Designing a nanobody against a putative bacterial transcriptional regulator

The target is a putative transcriptional regulator from bacteria: MIKCHLSRLMGERKLKIIDVARGSGVPRHMVAKLYYETAKRIDLETIDRLCRFFNCQVGDLFEYIPEKHTDKQDETNQR

The starting nanobody, numbered sequentially along its chain, is: QVQLVESGGGSVQPGESLRLSCQASGRSISNFYMAWYRQAPGKQRELVARIIRESFINYGDSAWGRFTISRDNTRNTVYLQMTSLNVEDTAVYYCNGLKVYDDEYVPPENYWGRGTQVTVSS

Backbone model:
Amino acid sequence: MIKCHLSRLMGERKLKIIDVARGSGVPRHMVAKLYYETAKRIDLETIDRLCRFFNCQVGDLFEYIPEKHTDKQDETNQR
Amino acid sequence: QVQLVESGGGSVQPGESLRLSCQASGRSISNFYMAWYRQAPGKQRELVARIIRESFINYGDSAWGRFTISRDNTRNTVYLQMTSLNVEDTAVYYCNGLKVYDDEYVPPENYWGRGTQVTVSS
């Protein structure tokens, strides 16, 4: 699965959705979809704008989480 | 009703430093988006640096580690520290203040200073 970290990046910086939309030029509805993790598609230009706004890399916004890794982490936490 | 007055501009040689100030009056700017923009002759106005809300800072492409924006809320003042200046930094520098409301249906309030000239020449 792909995890979007937009909400975490915003929380660390005390930013609201409107701050990101105005500052990055990404439409508010797309910022909201990424924040609430309901987006299924994203343009490369949107990624570029968000990376410029946060001064970060694509890997800071999106993380690939293998399903087997997730299962192993749950088993480890039980210990 | 906010007035912004820039100061600290002038003529310097390449490689020197300069500090711009923007004095705000009328209201506290502590929670405004505060920014510096610049406009060189024949070019469009471009962002130099911006503070969003309390402390989140964007830098424009031209500022790349040479310029630092800061805000002093007790003096109601915003600064731009510029170092390693070169001739391409010659422009009028403008202070900008934007009051953004949480209610998306309330238009933001946008304020501009008249600008201060920075000239870098040998």

All structures and outcomes here come from comparing computed models of the complex, and none is measured.

Q: Can Y33W, in the binder's CDR1, be regarded as beneficial for engaging the target?

A: Yes, it is predicted to be beneficial. The binder's Tyr33 lies against target Asp19 and hydrogen bonds to it. Trp33 lacks that bond in this model, but covers target Arg22 and Gly23 as well as Asp19, so the larger ring probably helps by burying more of this helix. Binder Glu54 also gains a salt bridge to target Lys14. This mutant becomes the current lead.

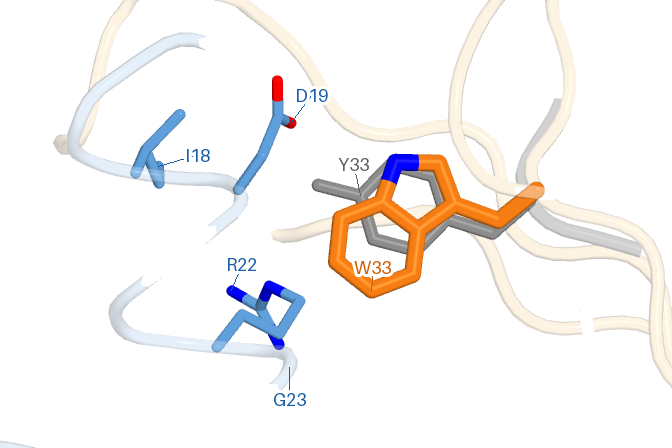
Y33W is shown with the old side chain in gray, the new one in orange, and target Ile18, Asp19, Arg22 and Gly23 in blue. The close-ups each come from a single predicted structure, whose polar contacts are dashed; the text follows the consensus of the predictions, so the two can differ.

Q: Does R50S, in CDR2, strengthen or weaken the complex?

A: It weakens the modelled complex. Binder Arg50 hydrogen bonds to the backbone of target Gly23, whereas serine makes no lasting contact, presumably because it is too short to reach. Arg50 stays.

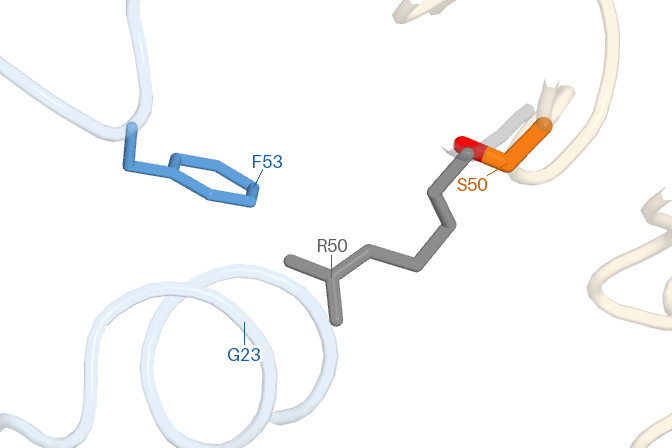
R50S is shown with target Gly23 and Phe53.

Q: Is the S30R/S55E/D102E mutant a stronger or weaker binder than the current lead?

A: Stronger, by prediction. Binder position 30 has no stable contact before or after. Glu55 reaches target Lys14, which Ser55 does not, and Glu102 keeps the packing and salt bridge that Asp102 makes with target Lys16. Elsewhere, binder Trp33 gains a hydrogen bond to target Asp19, and binder Arg53 settles against target Lys16. Long acidic side chains plausibly suit these two lysines, but no single change can take the credit. All three are carried forward.

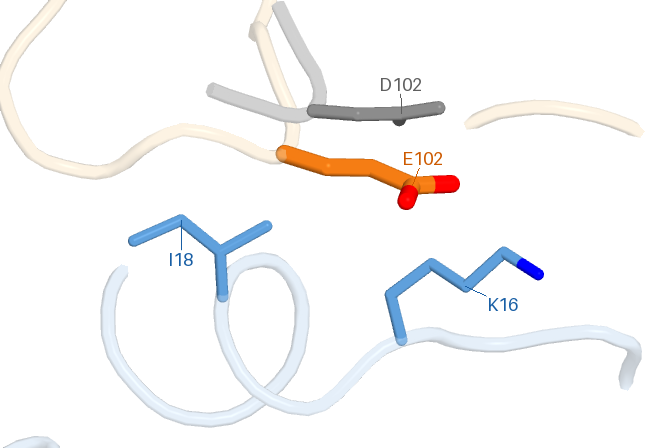
D102E is shown with target Lys16 and Ile18.

Q: Is binding worse or better with E104D, in CDR3?

A: Predicted binding is worse, so Glu104 stays. Both acids rest against target Arg28 and form a salt bridge with it, so the contacts do not explain the difference. The shorter aspartate may simply meet the arginine at a poorer angle.

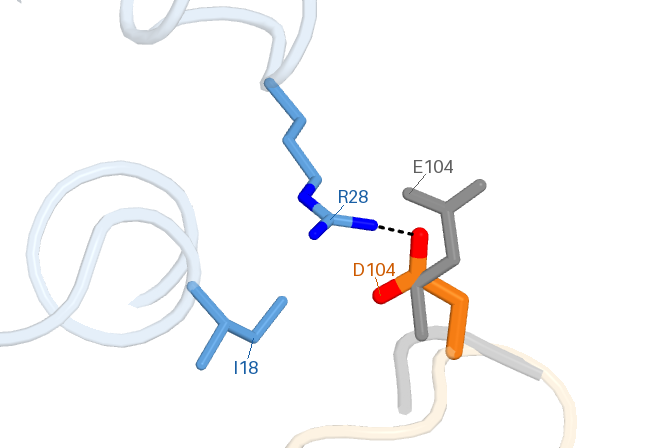
E104D is shown with target Ile18 and Arg28.

Q: Can R53H, in CDR2, be considered helpful for engaging the target?

A: No, it is computed to be detrimental. Binder Arg53 lies along target Lys16 and Asp19 and forms a salt bridge with the latter. Histidine, shorter and mostly uncharged, only grazes target Arg13, Lys14, Leu15 and Asp19. The binder's Trp33 also loses its hydrogen bond, and its Ile52 leaves target Leu15 and Asp19. New contacts with target Asn55 and Ile18 apparently do not compensate, and the change is dropped.

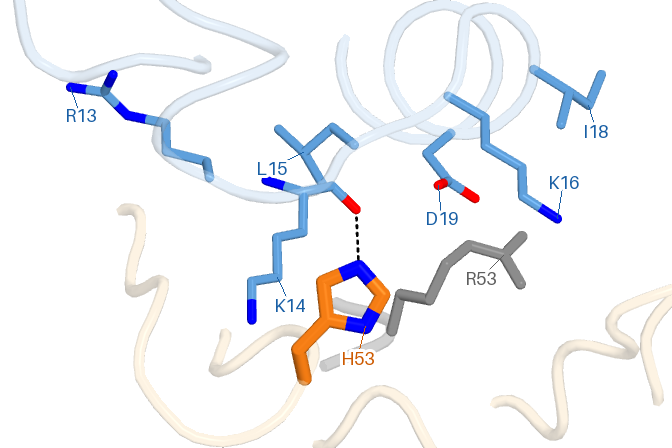
R53H is shown with target Arg13, Lys14, Leu15, Lys16, Ile18 and Asp19.

Q: Does F56K, in CDR2, strengthen or weaken the complex?

A: It is predicted to weaken it greatly. Binder Phe56 sits among target Arg13, Leu15, Phe53 and Phe54, a largely hydrophobic patch. The mutant cannot be placed reliably on the target, so its contacts are unknown. Lysine probably fits badly because it removes the ring and brings a charge to an oily surface. Phe56 stays.

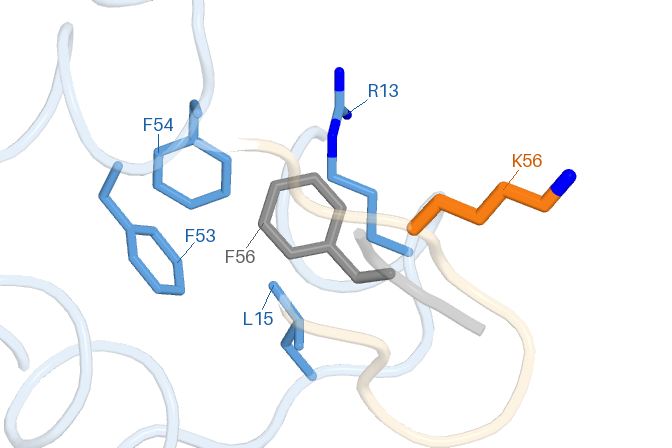
F56K is laid onto the current lead's pose, with target Arg13, Leu15, Phe53 and Phe54.

Q: Is the I52P/R53S/F56L mutant a stronger or weaker binder than the current lead?

A: Far weaker in the prediction, and it is set aside. In the current lead, binder Ile52 touches target Leu15, Asp19 and Phe53, alongside the salt bridge of binder Arg53 and the ring of binder Phe56. With all three replaced, no trustworthy binding arrangement emerges. Lost charge, lost aromatic surface and a loop constrained by proline could each contribute.

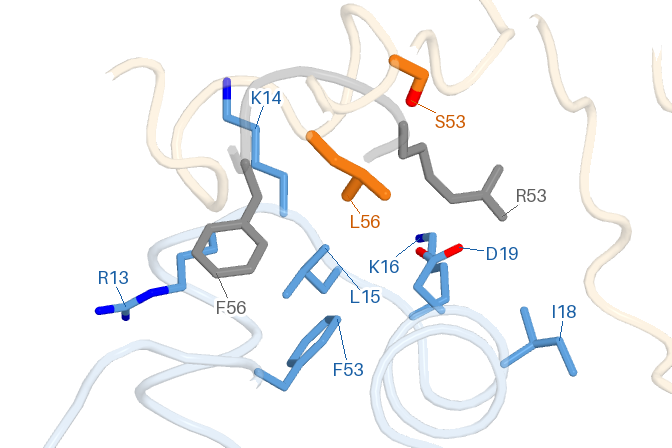
F56L and R53S are laid onto the current lead's pose, with target residues including Arg13, Leu15, Lys16, Asp19 and Phe53.

Q: Is binding worse or better with F56M?

A: Much worse, as modelled. Methionine touches the same target residues as phenylalanine: Arg13, Leu15, Phe53 and Phe54. However, binder Ile52 loses target Leu15 and Asp19, and binder Trp33 loses its hydrogen bond, although binder Asp61 gains a salt bridge to target Arg52. Hydrophobicity alone seems insufficient here, and a rigid, flat ring may be what seats the loop. Phe56 is kept.

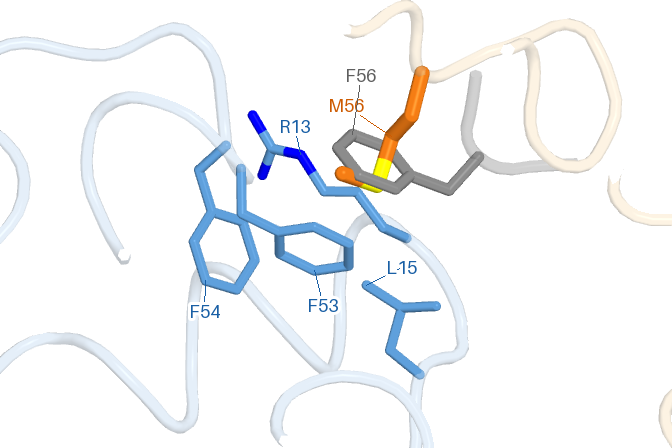
F56M is shown with target Arg13, Leu15, Phe53 and Phe54.

Q: Can E102W, in CDR3, be regarded as beneficial?

A: No, it is predicted to be highly detrimental. Tryptophan still leans on target Lys16 but cannot form the glutamate's salt bridge. Binder Arg53 now has its positive charge close to that lysine, which suggests that an acid at 102 helps offset their repulsion. The binder's Trp33 hydrogen bond and part of its Ile52 packing also disappear. Glu102 stays.

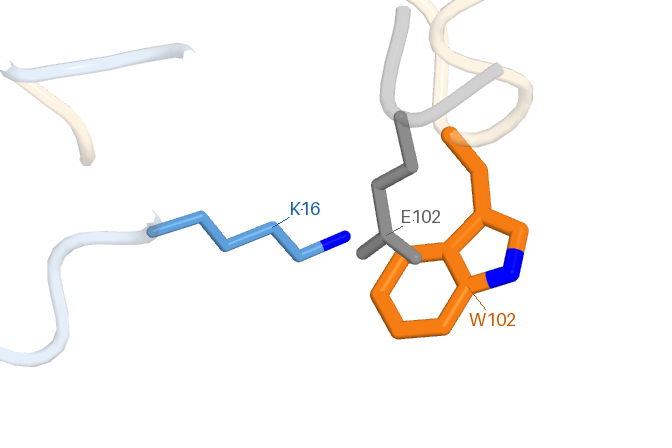
E102W is shown with target Lys16, with the earlier binder laid onto the mutant's pose.

Q: Does R53N/F56R/Y101W strengthen or weaken the complex?

A: It weakens the computed complex severely, leaving no dependable structure to inspect. The binder gives up the charge that pairs with target Asp19 and the ring that fills the hydrophobic patch, while its original Tyr101 only brushes target Ile18. The first two losses are the likelier causes, though this mutant cannot separate them from the third change. None is kept.

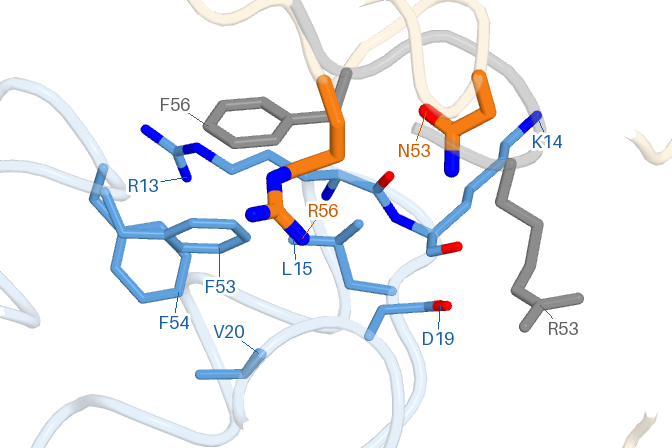
F56R and R53N are laid onto the current lead's pose, with target residues including Arg13, Leu15, Asp19, Phe53 and Phe54.

Q: Is the mutant with R53S alone a stronger or weaker binder than the current lead?

A: It is expected to be far weaker. Serine just skims target Arg13, giving up the arginine's hold on target Lys16 and Asp19. The target's Asp19 also loses its hydrogen bond from binder Trp33 and its packing with binder Ile52. New backbone bonds to target Arg52 and Asn55 do not rescue the mutant. Binder Arg53 appears to support its neighbours' contacts as well as its own, and it stays.

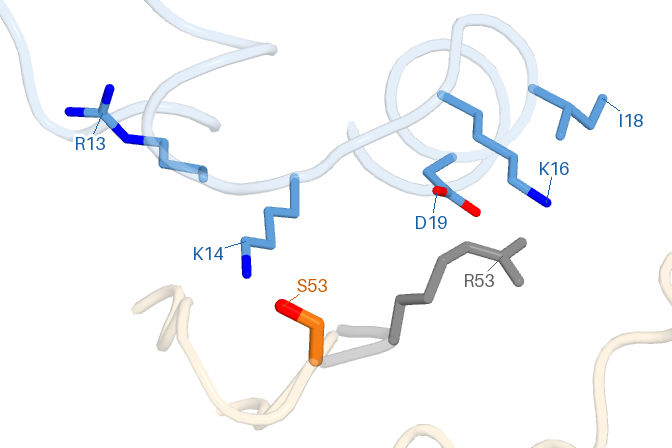
R53S is shown with target Arg13, Lys14, Lys16, Ile18 and Asp19.

Q: Is binding worse or better with I52L/L98I/P108V?

A: Modelled binding is much worse, and the current lead stands. Where binder Ile52 fits against target Leu15, Asp19 and Phe53, leucine makes only glancing contact with Leu15 and Phe53. Binder position 98 loses a faint touch on target Arg22, while Val108 meets that arginine as proline does. Binder Trp33 and Arg53 lose contacts too. Altered branching at 52 may unsettle CDR2, but its effect is not isolated.

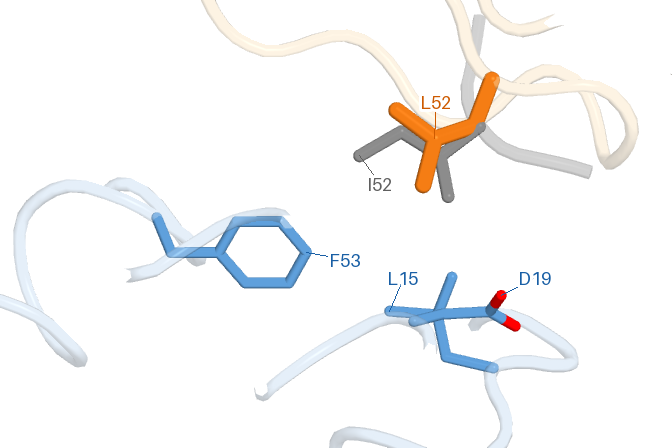
I52L is shown with target Leu15, Asp19 and Phe53.

Q: Can E55G/E102Y/P108L be counted as a benefit for engaging the target?

A: No, it is predicted to do great harm. Binder Gly55 no longer reaches target Lys14, Tyr102 lies against target Lys16 and Ile18 without a salt bridge, and Leu108 keeps the contact with target Arg22. Binder Trp33, Ile52 and Arg53 also lose contacts. Removing two acids beside the target's lysines is a plausible cause, though the blame cannot be divided. The mutant is discarded.

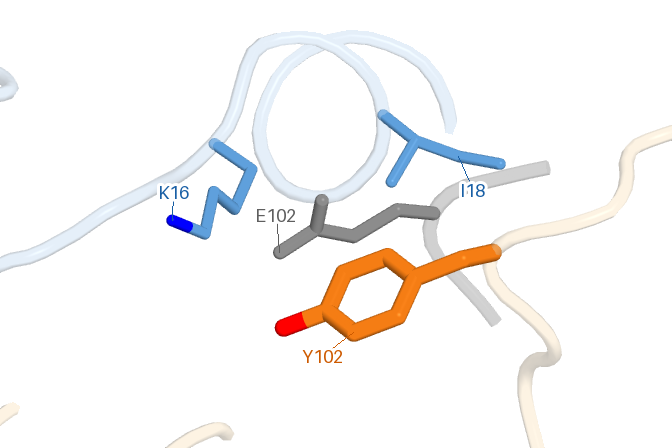
E102Y is shown with target Lys16 and Ile18.

Q: Does R53K strengthen or weaken the complex?

A: It weakens the predicted complex. Lysine keeps the salt bridge to target Asp19 and adds a hydrogen bond to the backbone of target Lys14, but lacks the arginine's packing against target Lys16 and Asp19. Binder Trp33 and Ile52 again lose contacts. Charge seems to be only part of the job, with arginine's broad, flat tip perhaps supplying the rest. Arg53 stays.

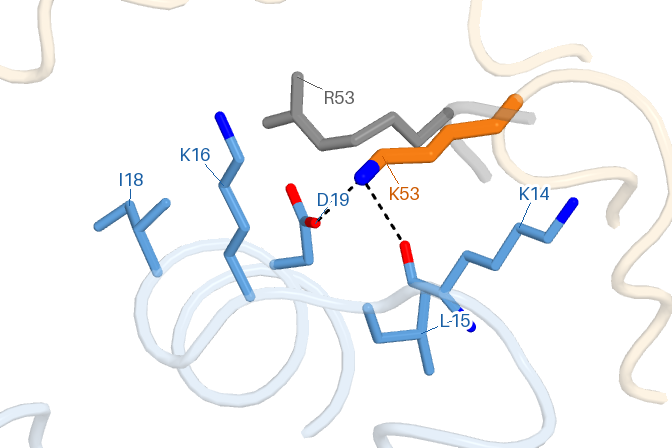
R53K is shown with target Lys14, Leu15, Lys16, Ile18 and Asp19.

Q: Is the N58Q mutant, changed in CDR2, a stronger or weaker binder than the current lead?

A: Stronger, according to the prediction. Both amides lie against target Phe53 and hydrogen bond to its backbone, so the contacts leave the gain unexplained. Glutamine's extra length might let the same bond form with less strain. This mutant becomes the current lead.

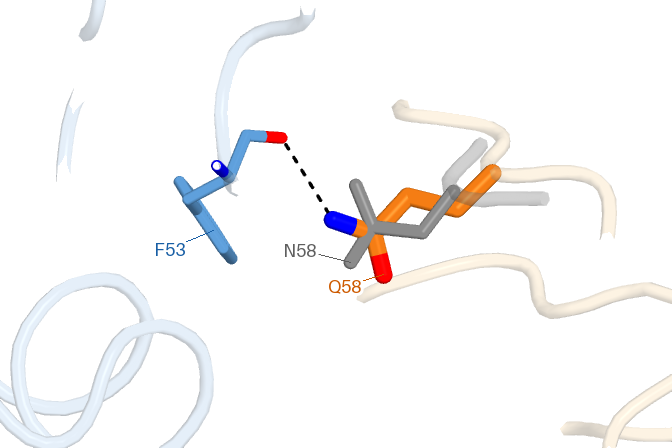
N58Q is shown with target Phe53.

Q: Is binding worse or better with R53K/L98F/V100R?

A: Computed binding is far worse, and the mutant finds no convincing position on the target. In the current lead, binder Val100 rests on target Ile18 and Arg22, and binder Leu98 lightly touches Arg22. R53K alone is already unfavorable, and a positive charge at 100 or extra bulk at 98 may add to the cost. None is carried forward.

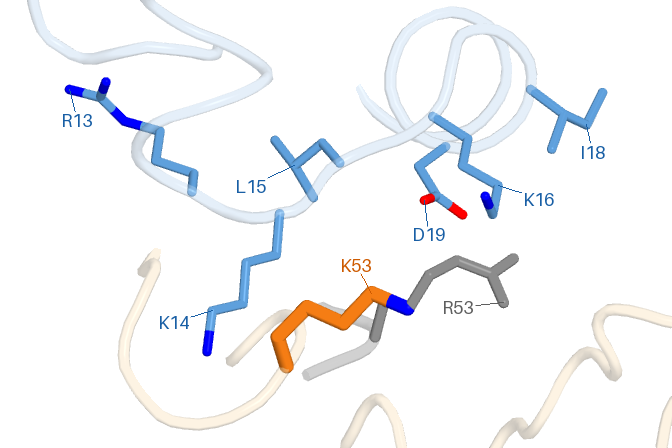
R53K is shown with target Arg13, Lys14, Leu15, Lys16, Ile18 and Asp19.

Q: Can F56E be regarded as beneficial?

A: No, it is predicted to be very detrimental, and the model is too uncertain to show new contacts. Glutamate could in principle pair with target Arg13, but it is a poor partner for target Leu15, Phe53 and Phe54. Since lysine and methionine also fare badly, the missing aromatic ring is the likely common cause. Binder Phe56 stays.

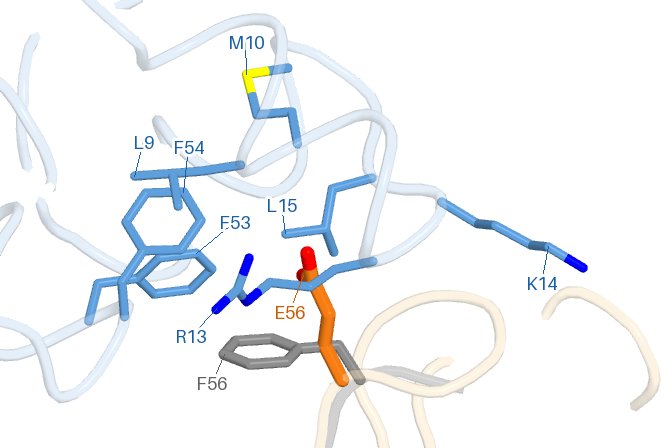
F56E is laid onto the current lead's pose, with target residues including Arg13, Leu15, Phe53 and Phe54.

Q: Does V100A, in CDR3, strengthen or weaken the complex?

A: It weakens the modelled complex. Valine spans target Ile18 and Arg22, while alanine reaches only Arg22. The lost hydrophobic contact with Ile18 probably accounts for the drop, and Val100 is kept.

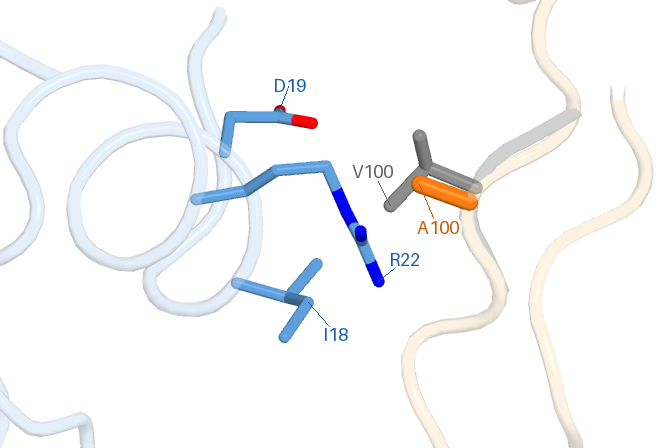
V100A is shown with target Ile18, Asp19 and Arg22.

Q: Is the I52V mutant a stronger or weaker binder than the current lead?

A: Neither, as the two are predicted to be about on par. Valine keeps the contacts with target Leu15 and Asp19 and loses the one with target Phe53, which therefore seems dispensable at this position. Like isoleucine, it branches next to the backbone, which may preserve the fit. The current lead keeps Ile52.

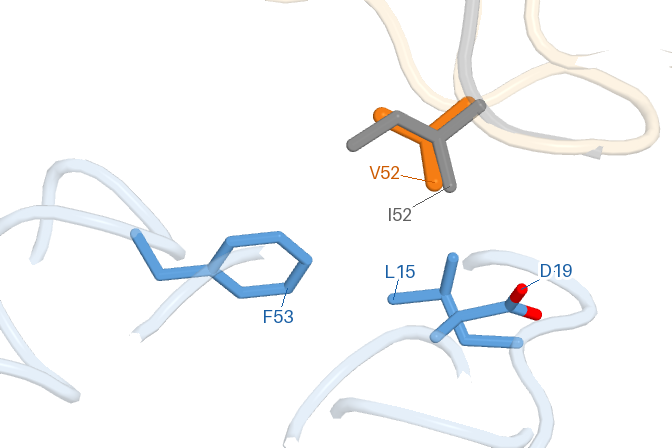
I52V is shown with target Leu15, Asp19 and Phe53.

The best design overall carries S30R/Y33W/S55E/N58Q/D102E. It has a confidently modelled interface and is predicted to bind far better than the starting nanobody.

Its sequence is: QVQLVESGGGSVQPGESLRLSCQASGRSIRNFWMAWYRQAPGKQRELVARIIREEFIQYGDSAWGRFTISRDNTRNTVYLQMTSLNVEDTAVYYCNGLKVYEDEYVPPENYWGRGTQVTVSS

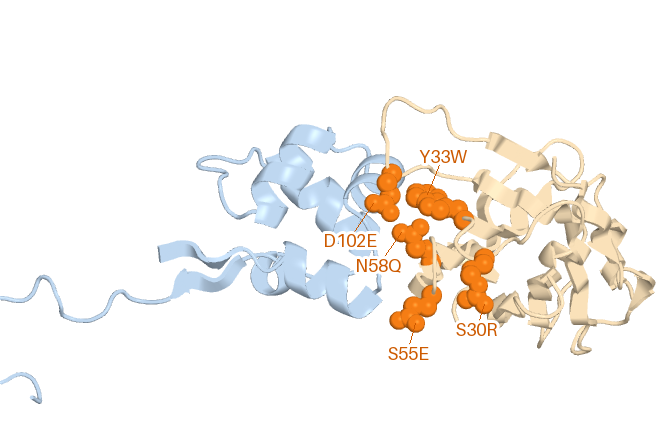
The whole final complex is shown with the target in pale blue, the binder in pale orange, and the side chains that differ from the start as orange spheres.

The predictions favor a binder that covers the target's hydrophobic patch and surrounds its Asp19. For the patch, formed by target Leu15, Phe53 and Phe54 with Arg13 alongside, they favor phenylalanine at binder position 56, supported by isoleucine or valine at 52 and glutamine at 58. Around target Asp19 and the helix beyond it, they favor arginine at binder position 53, tryptophan at 33 and arginine at 50. Binder Val100 adds hydrophobic contact with target Ile18 and joins binder Pro108 against target Arg22.

The models also favor acids facing the target's basic residues: binder Glu54 and Glu55 by target Lys14, binder Glu102 by target Lys16, and binder Glu104 by target Arg28. Of these, Glu55 and Glu104 form salt bridges in the final model, and only at 104 is glutamate's advantage over aspartate tested alone.

The predictions argue against replacing the ring at binder position 56 with a charged or flexible chain, exchanging Arg53 even for lysine, trading the acid at 102 for a bulky aromatic, or shortening the side chains at 50, 100 and 104.